# Substitutions in an antibody Fv against an ArsR family regulator

The starting design was an antibody Fv modelled against a DNA-binding transcriptional regulator of the ArsR family, from Verrucomicrobiae.

Target: MMVELSAFGKALSHPARIAILHFMADKGEVPCLDIVAAVPLSQPACSRHVAELTKVGLLVARPDGNHVFYRLERASLARFCEAMSATLHPKTPLPLASLPTS

Starting design: VH: EVQLVESGGGVVQPGGSLRLSCAASGFTFSDYVMHWVRQAPGKGLEWVSVISINGYATYYADSVKGRFSISRDDSKNSLYLQMNSLRTEDTALYYCAKRSYYRDYERDTLYLALDVWGQGTTVTVSS VL: QSVLTQPPSASGTPGQRVTISCSGSSSIDDDYGINWYQQLPGTAPKLLIYSNNKRPSGVPDRFSGSKSGTSASLAISGLQSEDEADYYCAAILGNGKLVFGGGTKLTVL

This is the structural model for those sequences.
Amino acid sequence: MMVELSAFGKALSHPARIAILHFMADKGEVPCLDIVAAVPLSQPACSRHVAELTKVGLLVARPDGNHVFYRLERASLARFCEAMSATLHPKTPLPLASLPTS
Amino acid sequence: EVQLVESGGGVVQPGGSLRLSCAASGFTFSDYVMHWVRQAPGKGLEWVSVISINGYATYYADSVKGRFSISRDDSKNSLYLQMNSLRTEDTALYYCAKRSYYRDYERDTLYLALDVWGQGTTVTVSS
Amino acid sequence: QSVLTQPPSASGTPGQRVTISCSGSSSIDDDYGINWYQQLPGTAPKLLIYSNNKRPSGVPDRFSGSKSGTSASLAISGLQSEDEADYYCAAILGNGKLVFGGGTKLTVL
């Protein structure tokens, strides 16, 4: 999934979405209810934040029966970091092969 | 035994500062959203602040925003409330509270409530 | 200003049924509903009811809750002298902030 730099910026502009991403940074795949338990919001508010992150490709949803599981899309996060670096440091010689891909 | 113990209360003058602590035991502190709630003498409960499990999301009551700062140190199983620019209306018993969750797997829903409260620590702001 | 409105007091005699109301704005139609807390004199609050009508383990079944639209109710049947306490309804607002009602002082006559 390709997303513009501004779309990533909008997705990261809320503290709850940063908290969700940070919670998931050392996790594999988690059910939606684990994310709800991590943030200080109601479940409907949390679900809307998860949807915003999924929309831009920072999270990937996997339905499984009546549950949905989420994982962090690390390649999308790496592309965002590269885009920010390129914007701030034009012609910076950052070796792309050293960036996380999984 | 699940337990929360507040400390750090005291008497201060208006404009002063205090730092409240809440020591947690009997549960995995780092897994839970935590709250501060206060109660002025003879008055009802007033929510003060909340912090996410990793500390990145915090919210405050309008009456304390900009003056109070919630934080946590999971390595010490401790919750904190830094209170600056204190006012006489901040005089209250301050509770820390654990947000529990009750799962309904049939509806894929969490129900959220404050299930464990400390005994509170008293803050008196007087001139 | 409180989003949740409770009567400041209620009373009953032992054995009777007492109801405490909690009225809110449209903000309390959030999917999570209403929690109730009991505060015995000189003690910390205790969770009594969650999600409108559910009891945590250890809460007697003579305590019950209900919700219809923006109104919620706590009912206490078989009233006992130890039920004399302050009772608070609470909700998570649509913006995620927690709010308490003003509290109801229950007197057992």

Every structure and outcome here was computed, and no affinity was measured. Numbering runs sequentially along each chain, with binder residues marked heavy or light.

The heavy chain made most of the contact. Heavy Val33, Val50, Ala57 and Tyr59 surrounded Pro40 in a target loop, while CDR-H2 also lay against the helix bearing Ala19, His22 and Phe23. CDR-H3 covered the helix from Asp34 to Ala38 and reached Gln43 and His67. The light chain met the target at Ser42 and Pro44. This design served as the first lead.

## Heavy I53V, light D31G and light G96S

The mutant combining heavy I53V with light D31G and G96S was predicted to bind worse. Heavy Ile53 had rested against target Phe23 and Ala38, light Asp31 had met Pro44, and light Gly96 had grazed Pro40 and Leu41. The mutant could not be placed reliably, so its contacts offered no explanation.

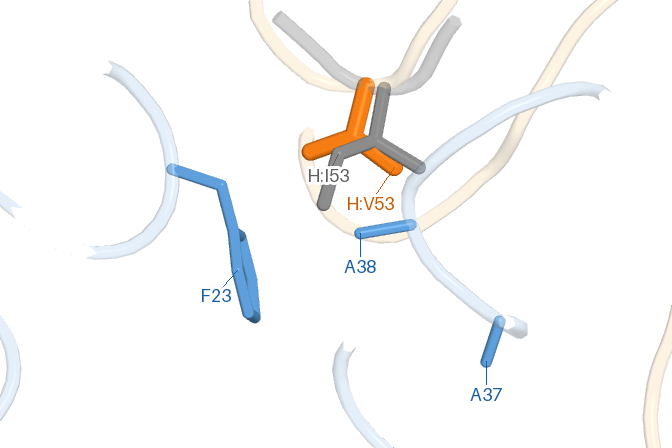
Heavy I53V beside target Phe23, Ala37 and Ala38, with the old side chain gray, the new one orange and target residues blue. The close-ups each come from a single predicted structure, whose polar contacts are dashed; a bond that most other predictions lack is treated as absent in the text.

## Heavy E106L, T109L and L110R

With heavy E106L, T109L and L110R, the modelled grip was far worse, and no dependable pose emerged. Heavy Glu106 and Thr109 had been marginal contacts, but heavy Leu110 had covered target Val36 and Ala37. A charged arginine may have suited that nonpolar patch poorly, although its effect was not isolated.

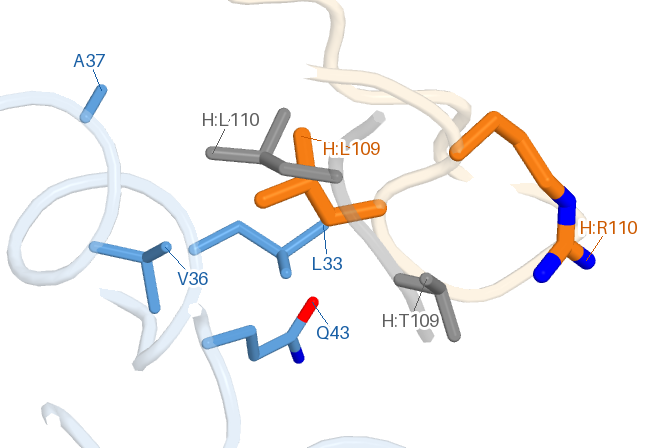
Heavy L110R and T109L, overlaid on the earlier pose, near target Leu33, Val36, Ala37 and Gln43.

## Heavy I53F, heavy Y56L and light G96L

When heavy I53F, heavy Y56L and light G96L were introduced, the predicted complex was far weaker. Heavy Tyr56 had lain across target Ile18, Ala19 and His22. Added bulk at heavy 53 or light 96 could have crowded Phe23 or Pro40, respectively, but the pose was too uncertain to tell.

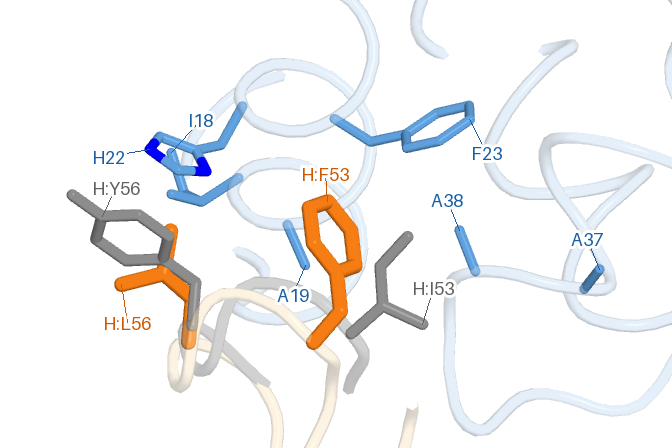
Heavy Y56L and I53F near target Ile18, Ala19, His22, Phe23 and Ala38.

## Heavy R99M, R103Y and L112Y

For heavy R99M, R103Y and L112Y, predicted binding deteriorated. Heavy Arg99 had hydrogen-bonded to the backbone of target Val36, Ala37 and Val39, heavy Arg103 had formed a salt bridge with Asp34, and heavy Leu112 had only brushed Leu41. No trustworthy pose was found, but methionine and tyrosine could hardly have reproduced the arginines' polar interactions.

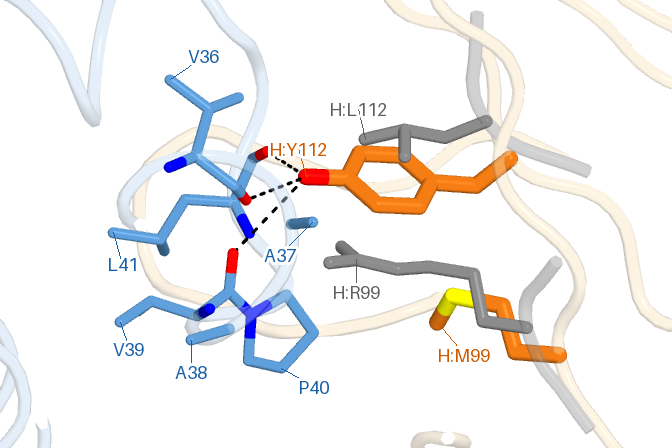
Heavy L112Y and R99M beside the target stretch from Val36 to Leu41.

## Light G96S

According to the model, light G96S alone likely enhanced binding by a large margin. Where glycine had scarcely reached the target, serine rested against Pro40 and hydrogen-bonded to its backbone, plausibly because a small hydroxyl fitted there without crowding.

Heavy Arg103 and Tyr105 also gained contact with target Asp34, while heavy Asn54 lost its bond to His22 and light Ile92 left Ser42. The first mutant's setback therefore probably involved its other substitutions. This mutant became the current lead.

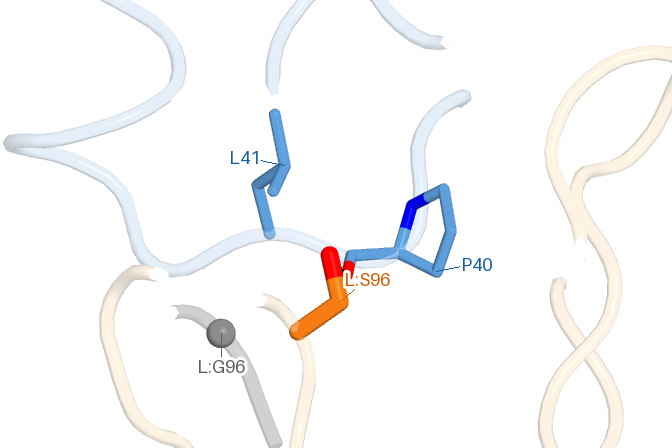
Light G96S beside target Pro40 and Leu41.

## Heavy S52V, heavy D104Y and light Y32S

As for heavy S52V and D104Y with light Y32S, the binder was expected to bind far worse than the current lead. Heavy Ser52 had sat against target Pro40, light Tyr32 against Ser42, and heavy Asp104 just within reach of Leu33. Without a credible pose, the cause remained unresolved.

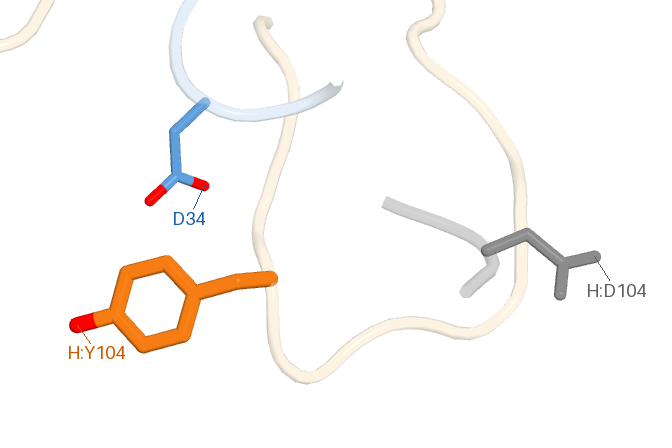
Heavy D104Y, overlaid on the earlier pose, near target Asp34.

## Heavy D108E

The heavy D108E mutant was predicted to bind worse. Heavy Asp108 had made a backbone hydrogen bond to target Gln43. The longer glutamate instead lay against Asn66 and His67 and hydrogen-bonded to the latter. Heavy Asn54 regained its bond to His22, but heavy Tyr105 lost a backbone bond to His67, and heavy Arg103 lost close contact with Asp34. The extra reach seemingly shifted CDR-H3 at a net cost.

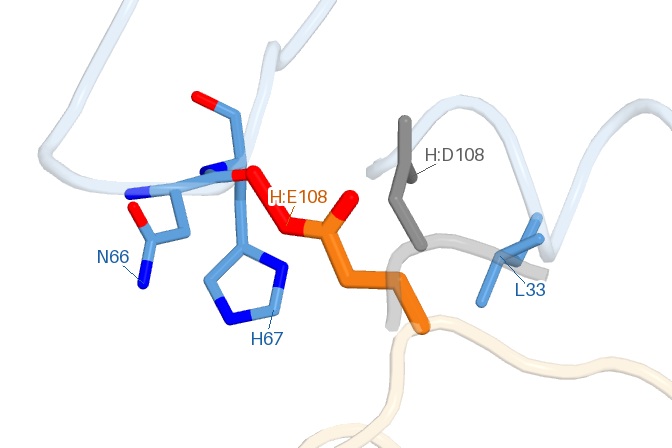
Heavy D108E near target Leu33, Asn66 and His67.

## Heavy R99A, R103I and T109Y

With heavy R99A, R103I and T109Y, the computed grip was far worse, and the pose was unreliable. Alanine and isoleucine could supply neither heavy Arg99's bonds to the target backbone nor heavy Arg103's salt bridge with Asp34. This second loss with both arginines removed suggested that at least one mattered, though the bulky tyrosine near target Leu33 and Gln43 may have contributed.

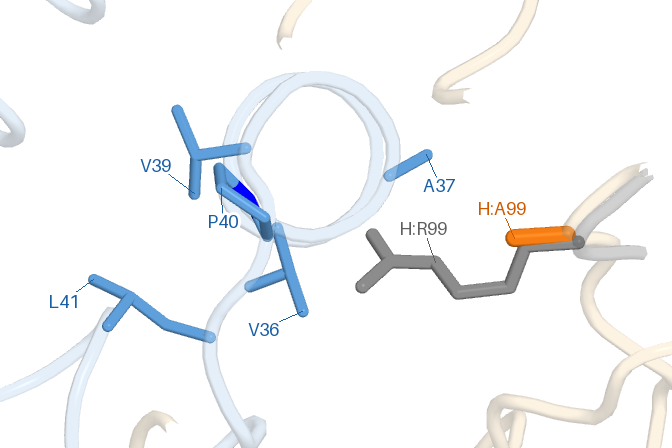
Heavy R99A, overlaid on the earlier pose, near target Val36, Ala37 and Val39.

## Heavy I53V, Y56L and A57L

When heavy I53V, Y56L and A57L were introduced, the modelled complex was tighter. Heavy Val53 kept isoleucine's contacts, including the backbone bond with target Ala38. Heavy Leu56 retained Ala19 and His22 but gave up Ile18. Heavy Leu57 spanned Pro15, Ala16, Pro40 and Leu41, where alanine in the current lead had reached only Pro40.

Filling that nonpolar space was a plausible source of the gain, although no substitution was tested alone. Heavy Asn54 also recovered its bond to His22. All three substitutions were carried forward.

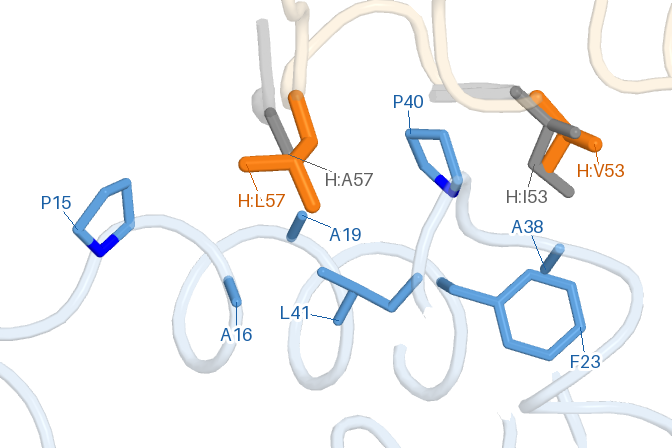
Heavy A57L and I53V among target Pro15, Ala16, Phe23, Ala38, Pro40 and Leu41.

## Heavy N54G, T109S and L110A

For heavy N54G, T109S and L110A, predicted binding deteriorated sharply. Glycine lost heavy Asn54's hydrogen bonds to target His22 and the Ala19 backbone. Alanine only skimmed the surface where heavy Leu110 had covered Leu33, Val36 and Ala37, and heavy 109 remained peripheral. Either the polar or the hydrophobic loss could have been responsible.

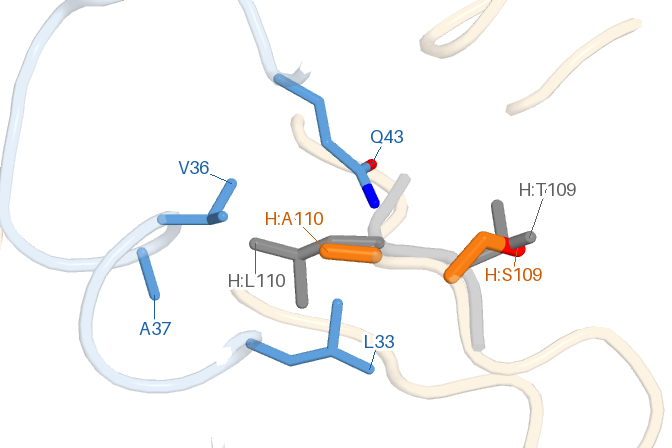
Heavy L110A and T109S near target Leu33, Val36, Ala37 and Gln43.

## Heavy N54S, heavy Y105I and light D31S

In the model, heavy N54S and Y105I with light D31S likely diminished binding. Heavy Ser54 still touched target His22 but made neither of asparagine's hydrogen bonds, perhaps being too short, and neighbouring heavy Val53 lost Phe23. Heavy Ile105 still grazed His67, and light Ser31 kept Pro44. A new bond from heavy Thr109 to Gln43 apparently did not compensate.

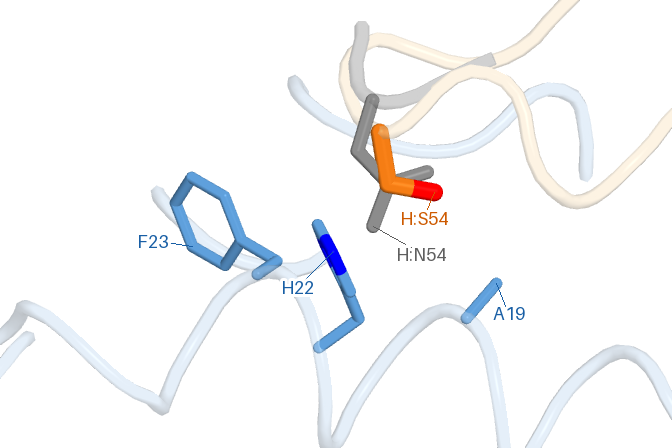
Heavy N54S beside target Ala19, His22 and Phe23.

## Heavy Y101H, Y105F and L112F

As for heavy Y101H, Y105F and L112F, the binder was predicted to bind better. Heavy His101 preserved the contact with target Ala37, and heavy Phe105 stayed at the fringe near His67. Heavy Phe112 reached Val36, whereas leucine had held no consistent contact. That added hydrophobic surface was the most visible explanation, though not an isolated one. The mutant became the current lead.

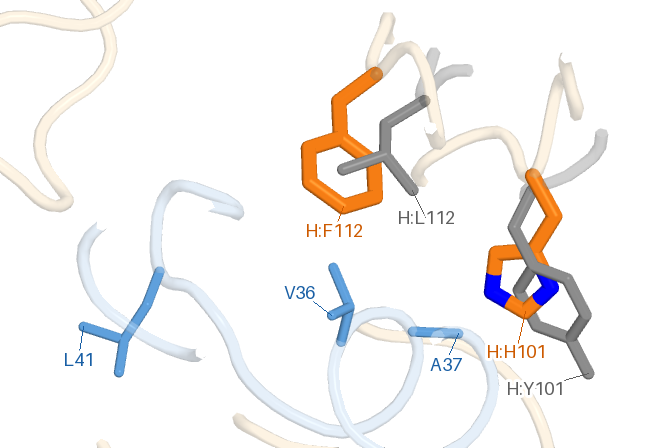
Heavy L112F and Y101H near target Val36, Ala37 and Leu41.

## Heavy I51A, heavy F105A and light D31K

The mutant carrying heavy I51A, heavy F105A and light D31K was predicted to bind about the same. The alanines gave up faint contacts with target Pro40 and His67, and light Lys31 left Pro44. Light Asp29 lost its bond to Ser42, while heavy Thr109 settled against Gln43. These edge contacts appeared dispensable, and the current lead was kept.

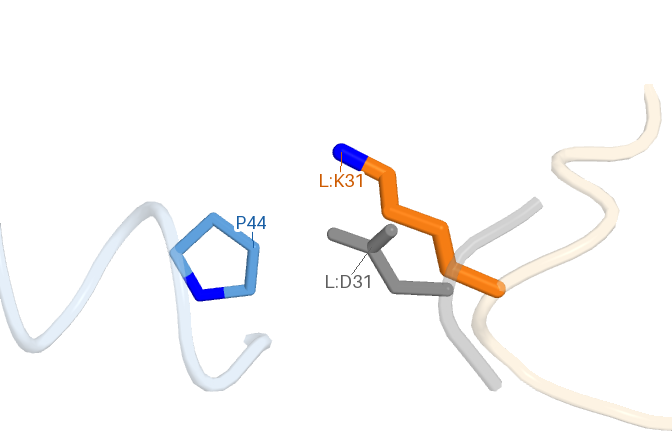
Light D31K near target Pro44.

## Heavy L57K, heavy D108M and light Y32S

With heavy L57K, heavy D108M and light Y32S, the predicted grip was far worse, with no convincing pose. Lysine brought charge to heavy Leu57's nonpolar site, and methionine lacked the carboxylate of heavy Asp108, which by then hydrogen-bonded to target His67. Light Tyr32 no longer had a stable contact, but might have supported the loops. Any of these could have mattered.

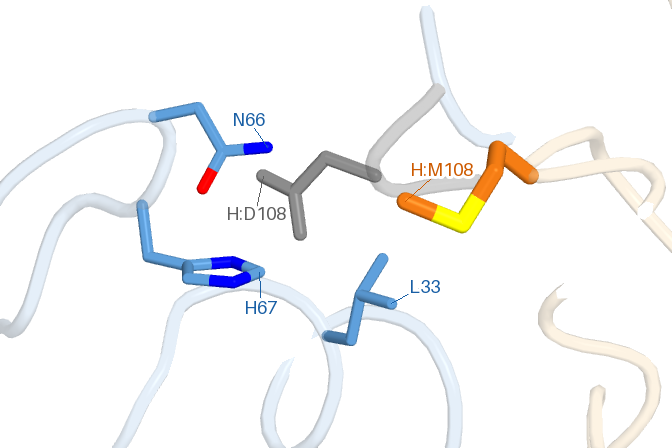
Heavy D108M, overlaid on the earlier pose, near target Leu33, Asn66 and His67.

## Heavy D31E, heavy L110A and light D29E

When heavy D31E, heavy L110A and light D29E were introduced, the modelled complex was about as tight, and the current lead was retained. Heavy Glu31 remained marginal at target Ala37, and light Glu29 lost the bond to Ser42. Heavy Ala110 gave up leucine's hydrophobic contacts but kept the backbone bond to Gln43, while heavy Arg103 and Phe105 moved against Leu33.

Leucine was thus replaceable in this background. That pointed toward N54G in the earlier mutant containing L110A, without clearing T109S.

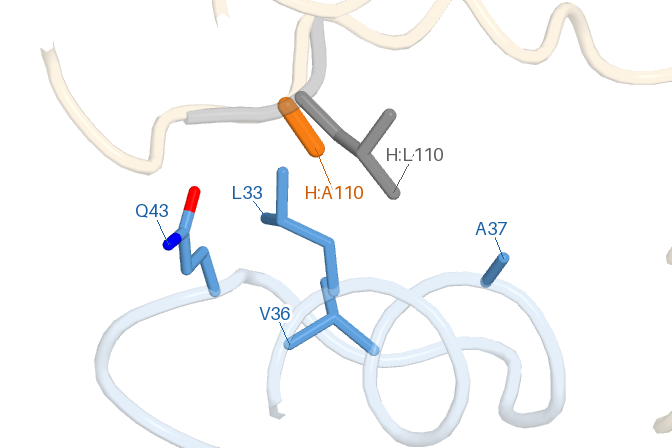
Heavy L110A near target Leu33, Val36, Ala37 and Gln43.

## Heavy N54Y, T109S and F112L

For heavy N54Y, T109S and F112L, predicted binding deteriorated. Heavy Tyr54 lay against target His22 and Phe23 and hydrogen-bonded to Lys27, but lost asparagine's bonds to Ala19 and His22. Heavy Leu112 gave up Val36 and merely brushed Leu41, while heavy Ser109 stayed peripheral. The new aromatic contacts apparently could not offset these losses.

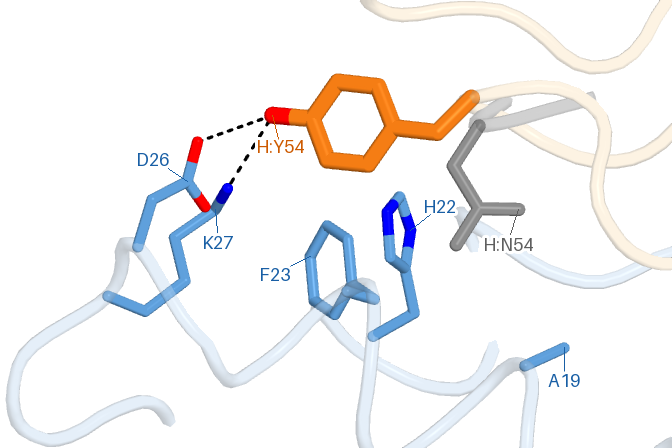
Heavy N54Y near target Ala19, His22, Phe23 and Lys27.

## The final design and the target's preferences

The best design carried light G96S and heavy I53V, Y56L, A57L, Y101H, Y105F and L112F. It had a confidently modelled interface and was predicted to bind far better than the start.

Final design: VH: EVQLVESGGGVVQPGGSLRLSCAASGFTFSDYVMHWVRQAPGKGLEWVSVISVNGLLTYYADSVKGRFSISRDDSKNSLYLQMNSLRTEDTALYYCAKRSHYRDFERDTLYFALDVWGQGTTVTVSS VL: QSVLTQPPSASGTPGQRVTISCSGSSSIDDDYGINWYQQLPGTAPKLLIYSNNKRPSGVPDRFSGSKSGTSASLAISGLQSEDEADYYCAAILGNSKLVFGGGTKLTVL

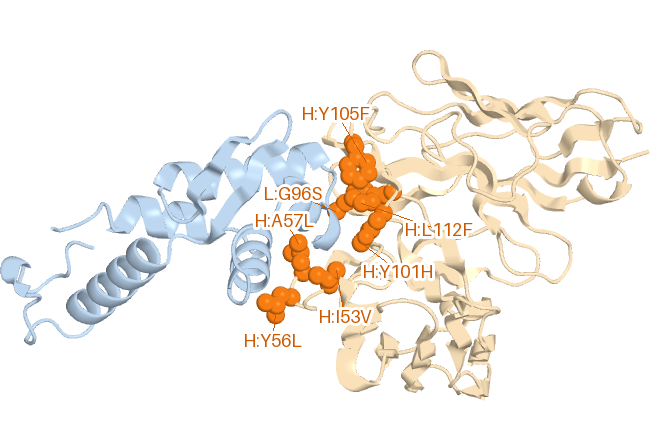
The final complex, with the target pale blue, the binder pale orange and side chains differing from the start as orange spheres.

The predictions favored a close, largely nonpolar fit around target Pro40, supplied by heavy Val33, Val50, Ser52, Leu57 and Tyr59. Leucine at heavy 57 extended that surface to Pro15 and Ala16, valine at heavy 53 sufficed against Phe23, and phenylalanine at heavy 112 covered Val36. Serine at light 96 gave the only isolated gain, although its bond to Pro40 was not among the final model's main contacts.

The favored polar residues were heavy Asn54 for target Ala19 and His22, heavy Arg99 for the backbone around Ala37, heavy Arg103 for Asp34, and the short heavy Asp108 near Gln43 and His67. Every mutant replacing these fared worse, though only D108E was tested alone. Heavy 105, light 29 and light 31 appeared tolerant, and heavy 110 accepted alanine in one background. The predictions argued against removing those polar residues, lengthening heavy 108 and, more tentatively, placing positive charge at heavy 57 or 110.